# Shaping a minibinder for a Shimazuella DUF2487 protein

The target is a DUF2487 family protein from Shimazuella.

Target sequence: MRLLEKKETNWSTIAPYLDTLLLPVYHYQMVQKELYLEEASLIEYITEELEKRLIGRMLLLPAYSMIGNDYKLLQCMVDNAKKELVHSGFHYTFLVILEGNWEENSLNTPFHLLTVKKEAEKEMELERLYEEVLQIWQSA

Starting minibinder: QESAGEKAIKKYLKNLMEKKPNPEFDELAEDIIKRVEELAKDYSPETVLREGFTLVTDAFRAVFS

Co-folded model of the target and the binder:
């Protein structure tokens, strides 16, 4: 389910089955009115396709979309999300980020990181990340 | 001997059926459990896990879409 596409009558029926949040994270750039959206497009593709393949258990959140890529901003946004999501009743939260853009090895987070490799073919990368989600769910 | 994939699917579905009884979904869930037990005879734990969650997703679409 996607958060901004839920219907009132469907939510109360589906909500007991949802235990996982999917949170896209990306930045975008504008230079002389040219748009640089490669990261955004890739992360949106991955998260939309994961949600479609894992419908019923996963709630896709609106992205943490940023102008600029300062990792301190990501850390602050993650800290704030933790404060809110501790009351959410969801058992898993996946951050979906592009590998190498966010100093993700330094990120202090209780969330699972799904790191996307931009040099990989996107359908193959989707399959790898889908399997990673299943393995995380299996190990719980 | 139960594979890791089979175990994961059965644990997930049995917890759902206990937590939120739903006759229409639970009928499909029982069928999925039987299907993954059968798959586990011939397929790897990873394949059973993947195919099992595909069936779970299909059941959600059939009942709640």
């Amino acid at each position: 389910m996607r958060l901004l596409e839920k219907k009132e009558t469907n939510w109360s029926t589906i909500a007991p089955y949802l235990d996982t949040l999917l949170l896209p994270v990306y930045h975008y750039q504008m230079v002389q009115k040219e748009l640089y959206l490669e990261e955004a497009s890739l992360i949106e593709y991955i998260t939309e396709e994961l949600e479609k393949r894992l419908i019923g258990r996963m709630l896709l959140l609106p992205a943490y979309s940023m102008i600029g890529n300062d990792y301190k901003l990501l850390q602050c946004m993650v800290d704030n999300a933790k404060k809110e999501l501790v009351h959410s009743g969801f058992h898993y939260t996946f951050l979906v980020i592009l590998e190498g853009n966010w100093e993700e090895n330094s990120l202090n987070t209780p969330f699972h990181l799904l790191t996307v490799k931009k040099e990989a073919e996107k359908e193959m990368e989707l399959e790898r990340l889908y399997e990673e989600v299943l393995q995380i769910w299996q190990s719980a | 001997q139960e594979s890791a994939g089979e175990k994961a699917i059965k644990k997930y579905l049995k917890n759902l059926m206990e937590k939120k009884p739903n006759p229409e979904f639970d009928e499909l869930a029982e069928d999925i459990i039987k299907r993954v037990e059968e798959l586990a005879k011939d397929y790897s734990p990873e394949t059973v896990l993947r195919e099992g969650f595909t069936l779970v997703t299909d059941a959600f679409r059939a009942v709640f879409s």

All structures and binding effects described here are inferred by computation, and none has been measured.

## Helices 1 and 3

The first round makes the substitution K19Y in the binder's helix 1, where the lysine has no consistent contact with the target. The variant is expected to be a much weaker binder, and no reliable bound structure emerges. The contacts do not explain why. The starting sequence remains the working design.

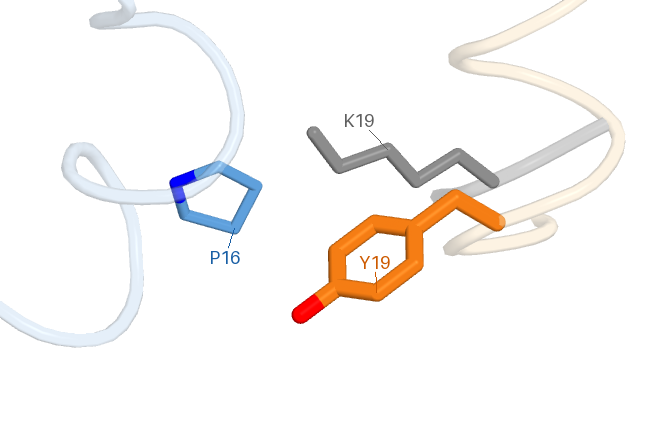
K19Y beside target P16, with the old side chain in gray, the new one in orange and the target in blue. The close-ups each come from a single predicted structure, whose polar contacts are dashed; the text counts only contacts that most of the models share.

Round 2 combines K11Y, F53I and T54I. Binder F53 rests against target L134 and W137, while K11 and T54 only graze target A140 and Y130, respectively. The combination underperforms badly in silico, with no convincing placement on the target. Isoleucine may fit poorly where the flat ring sat, though any of the three substitutions could be responsible.

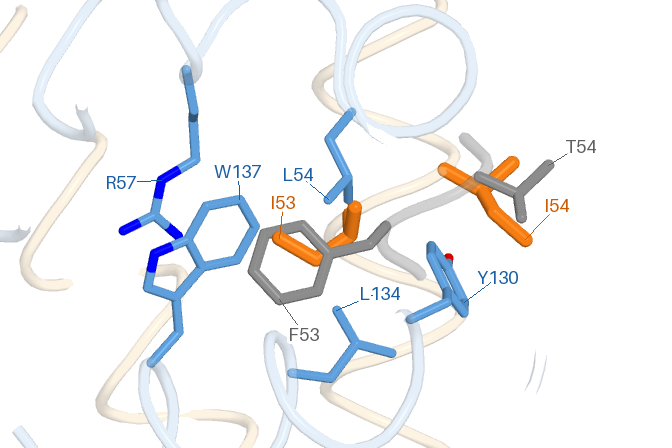
F53I and T54I with target Y130, L134 and W137.

Round 3 brings K10L, L13A and L16M to helix 1. Of the original residues, only L16 consistently meets the target, at Y17. The set is predicted to impair binding severely, leaving the complex uncertain. Disturbed packing at Y17 and lost support within the binder are both possible causes.

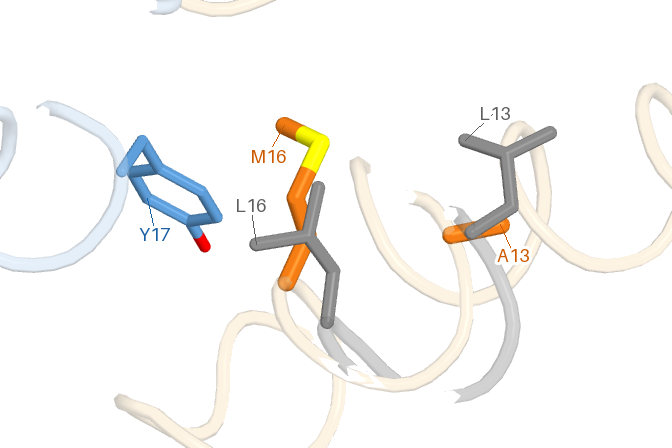
L16M and L13A with target Y17.

Round 4 tries T57Y in helix 3, where the threonine hydrogen-bonds to the backbone of target R53. The result is expected to be a far weaker binder, and its position on the target is unresolved. Tyrosine also has a hydroxyl, but carries it beyond a bulky ring that probably cannot fit so close to the target's main chain.

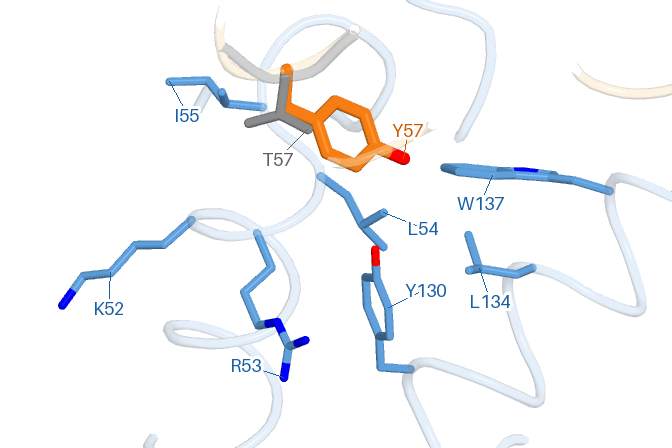
T57Y laid onto the earlier design's pose, with target K52, R53, L54 and I55.

Round 5 makes L49D, R50M and F60M. Binder L49 lies against target L134 and Q138, R50 touches target Y130 and forms a salt bridge with E131, and F60 covers target Y17 and G56. The variant underperforms by a wide margin in silico and yields no dependable complex. A charge beside a hydrophobic surface, a lost ion pair and a missing ring could each contribute.

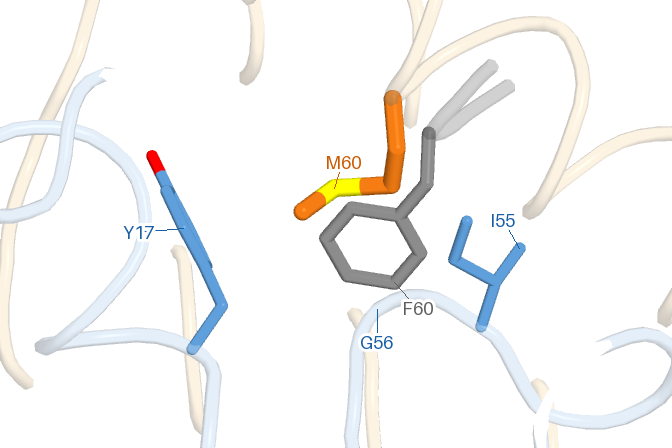
F60M with target Y17, I55 and G56.

In round 6, F53L alone replaces the ring that meets target L134 and W137. It is predicted to impair binding sharply, and no trustworthy bound arrangement is found. Since leucine is also nonpolar, hydrophobicity alone appears insufficient at this position.

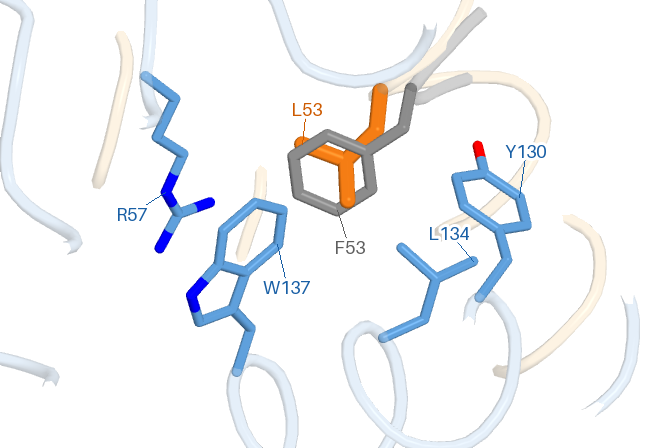
F53L with target R57, Y130, L134 and W137.

Round 7 joins K20E, R50Y and F60V. The binder's loop residue K20 leans on target P16 and Y17, R50 engages target Y130 and E131, and F60 meets target Y17 and G56. This variant is expected to be a much weaker binder and cannot be placed with confidence. Tyrosine cannot keep the salt bridge and valine has less reach than phenylalanine, so either may matter, as may the charge reversal.

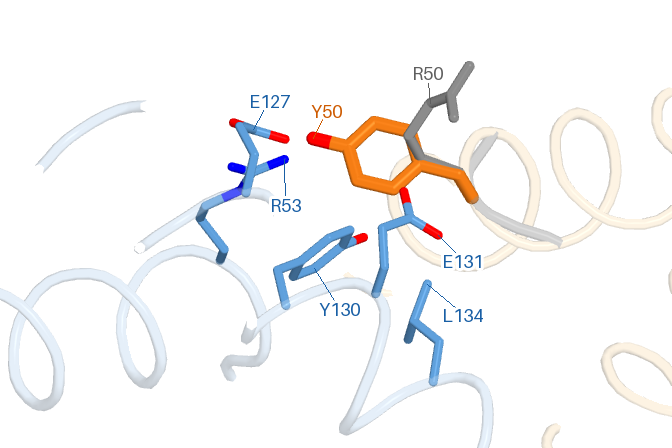
R50Y laid onto the earlier design's pose, with target E127, Y130 and E131.

Round 8 combines A4S, N15R and F53Q. Binder A4 just brushes target Q138, N15 has no regular partner, and F53 sits against target L134 and W137. Together they are predicted to improve binding greatly, and the variant becomes the working design.

S4 now hydrogen-bonds to target Q138. R15 forms a salt bridge with target D19, despite the nearby positive charge of target R57, and Q53 nestles against target L54 and L134. The new polar pairings plausibly help, but no single substitution can take the credit.

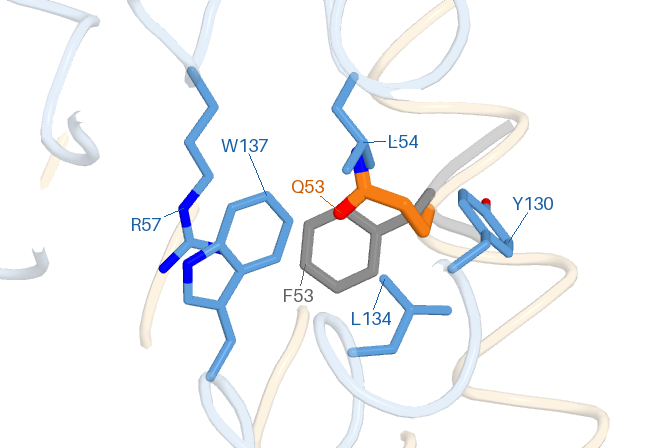
F53Q with target L54, R57, L134 and W137.

## Along helix 3

Round 9 reverses a charge with E46R, where the glutamate only skims target Q135. The variant outperforms the working design in silico and replaces it. R46 lies against target E131 and forms a salt bridge with it, while binder R50 gains one with target E127. Positive charge seems to suit this acidic stretch of the target's helix.

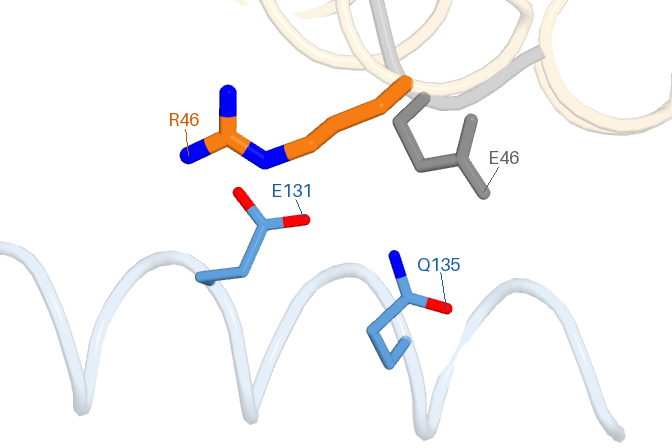
E46R with target E131 and Q135.

Round 10 removes a methyl group through T57S. At this stage the threonine both presses against target R53 and hydrogen-bonds to its backbone. The substitution is predicted to impair binding and is dropped. Serine keeps the hydrogen bond but loses the packing. Elsewhere, binder R15 loses its salt bridge to target D19, and R46 its packing against target E131. Taken with T57Y, this suggests a snug site that suits threonine's size.

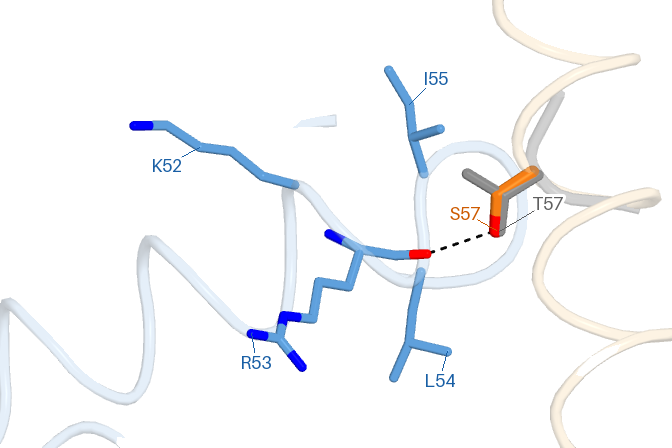
T57S with target K52, R53, L54 and I55.

## Around target Y17

Round 11 makes L16A, L49A and S65G. Binder L16 touches target Y17, L49 touches target L134 and Q138, and the terminal S65 makes no lasting contact. The result is expected to be a stronger binder, and all three substitutions are carried forward.

A16 still reaches Y17, and A49 keeps only Q138. Binder Y12 now settles against target Y17 and D19 and hydrogen-bonds to the Y17 backbone, although packing is lost between K20 and target Y17 and between R46 and target E131. Smaller side chains may let Y12 seat more closely, but their individual effects are unknown.

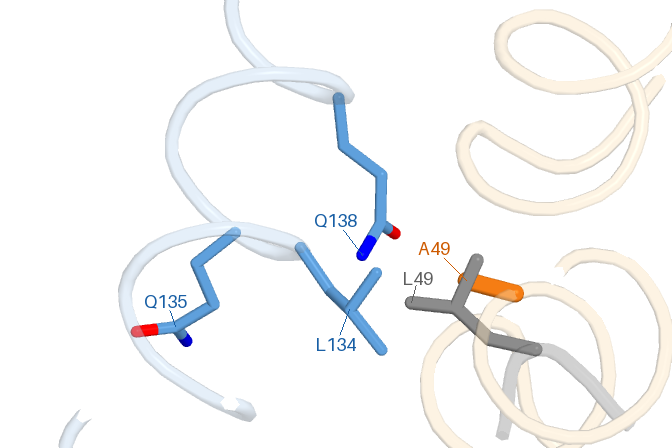
L49A with target L134, Q135 and Q138.

Round 12 tries R15M, K19F and V56W. Binder R15 pairs with target D19 and lies against H91, K19 now rests on target P16, and V56 scarcely reaches target R57. In silico, the variant underperforms the working design heavily and is set aside.

M15 and F19 retain the contacts with H91 and P16, and W56 meets target Y17. Binder F60 and R61 add packing against target I14 and I55, respectively. The D19 salt bridge is gone, however, and the extra nonpolar contact may not make up for it. The new rings could also carry a cost of their own.

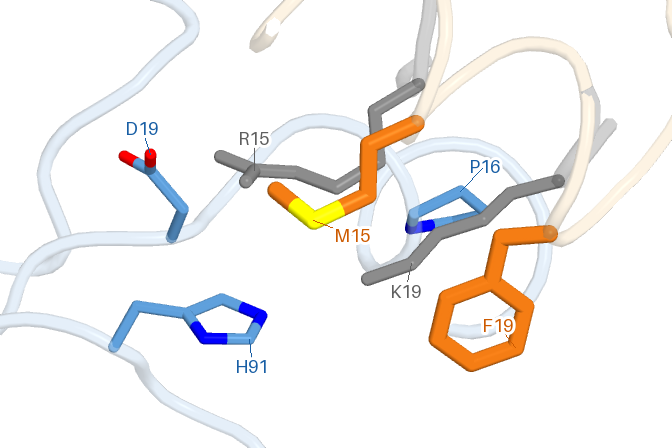
R15M and K19F with target P16, D19 and H91.

Round 13 makes F25M, F60D and F64I. All three phenylalanines touch target Y17, with F60 also covering target I55 and G56, and F64 target T13 and I14. The set is predicted to impair binding drastically, and no credible complex results. A likely cause is the dismantling of an aromatic cluster, with aspartate adding a charge that is costly to bury.

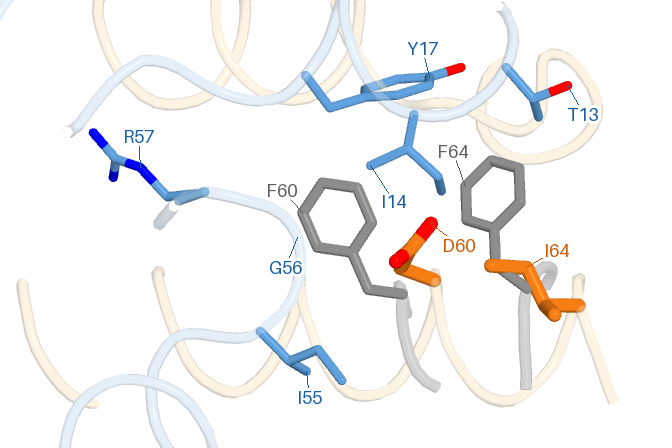
F60D and F64I laid onto the earlier design's pose, with target T13, I14, Y17 and I55.

Round 14 groups F25Y, Y43A and D58E. Only F25, in helix 2, has a regular target partner, Y17. The variant is expected to be a weaker binder and is not kept. Y25 touches target T13 as well as Y17, while binder L13 picks up Y17 and A16 picks up target P16. Binder K20 leaves P16 and trades its hydrogen bond with the target S12 backbone for one with the side chain, and A49 loses target Q138. These mixed shifts offer no clear explanation.

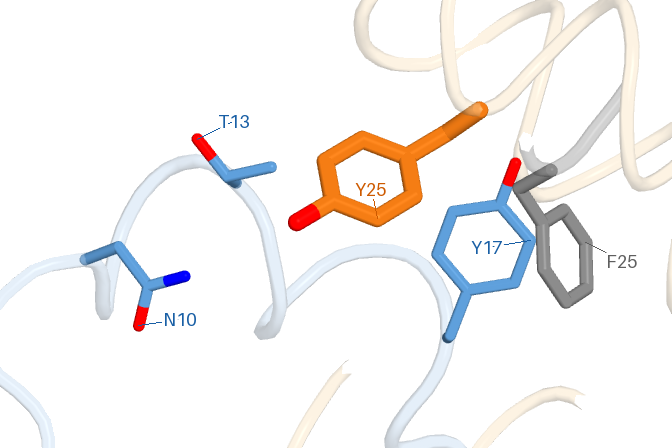
F25Y with target N10, T13 and Y17.

## Target Q138 and the edges of the interface

Round 15 combines G5K, A8G and Q53A. The binder's G5 backbone hydrogen-bonds to target Q138, and A8 sits against the same residue. Q53 by now touches target L54, L134 and W137 and hydrogen-bonds to target R57. The trio is predicted to impair binding greatly.

K5 has no stable contact, G8 hardly reaches W137 and Q138, and A53 keeps only L134. Binder R46 and R61 gain packing against target E131 and I55, respectively. The damage probably comes from loosening the hold on Q138, from removing the glutamine's reach and amide, or from both.

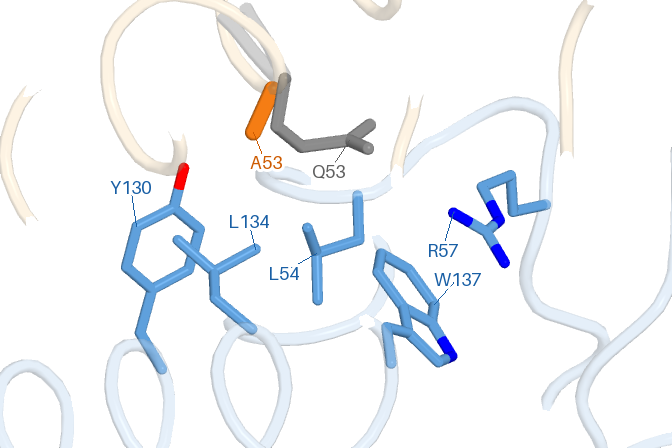
Q53A with target L54, R57, L134 and W137.

Round 16 makes K19L, K20L and R61E. Both lysines touch target P16, while K20 and R61 hydrogen-bond to the target backbone at S12 and K52, respectively. Predicted binding is essentially unchanged, so the working design stays.

L20 spreads over target T13, P16 and Y17, whereas L19 and E61 merely graze target P16 and I55. Binder N22 gains a hydrogen bond to Y17, and F64 loses target T13 and I14. The new contacts may roughly offset those given up.

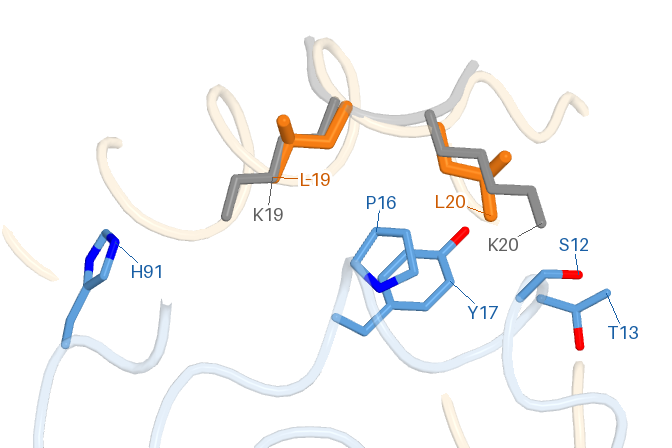
K20L and K19L with target S12, T13, P16 and Y17.

Round 17 tests A8G alone, removing the methyl group that rests on target Q138. The variant underperforms the working design in silico. Glycine makes no persistent contact, and its flexibility may also destabilize helix 1. This suggests that A8G accounts for part of the larger decline in round 15.

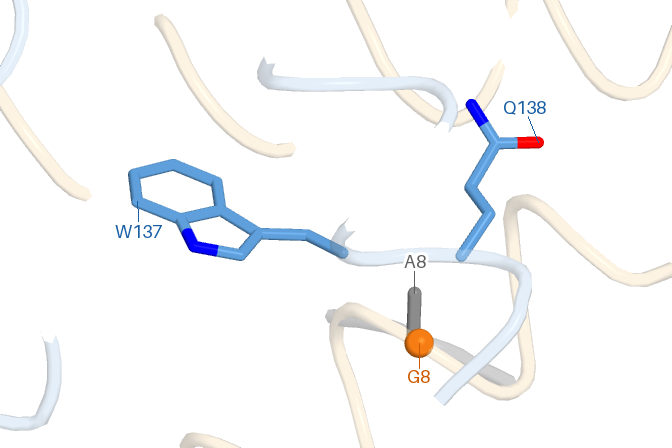
A8G with target W137 and Q138.

## The whole interface

The best design overall comes from round 11 and carries A4S, N15R, L16A, E46R, L49A, F53Q and S65G. It is expected to be a far stronger binder than the starting design, and its interface is predicted with confidence.

Final sequence: QESSGEKAIKKYLKRAMEKKPNPEFDELAEDIIKRVEELAKDYSPRTVAREGQTLVTDAFRAVFG

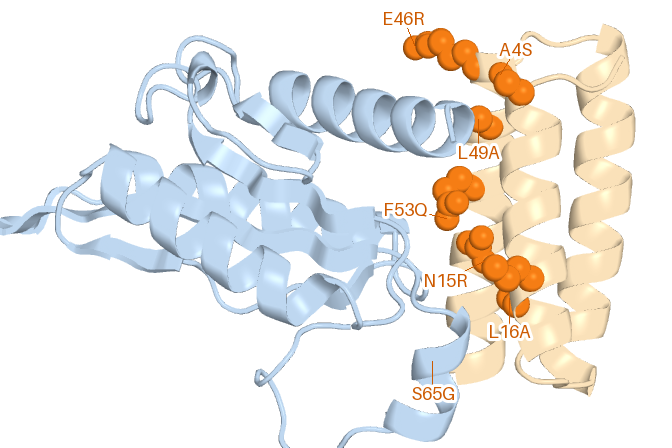
The final complex, with the target in pale blue, the binder in pale orange and side chains that differ from the start as orange spheres.

On helix 1, the predictions favor small residues around target Q138: serine at 4, glycine at 5 and alanine, rather than glycine, at 8. Farther along, they favor an arginine at 15 facing target D19, with binder Y12 against target Y17. Alanine appears sufficient at binder positions 16 and 49.

On helix 3, they favor arginines at 46 and 50 opposite the acidic patch formed by target E127 and E131. Glutamine at 53 offers both packing and a hydrogen bond, and threonine at 57 fits against the backbone of target R53. Binder F60 and F64 join F25 from helix 2 to surround target Y17 with aromatic rings. The preferences at 8, 46 and 57 rest on single substitutions, while the rest are inferred largely from combined changes and modelled contacts.

The predictions argue against leucine at 53, either tyrosine or serine at 57, and combinations that remove the salt bridges or replace F60. Added hydrophobic contact is no guarantee of better predicted binding. What they favor against this target is an intact aromatic cluster, complementary charges and side chains sized to the space available.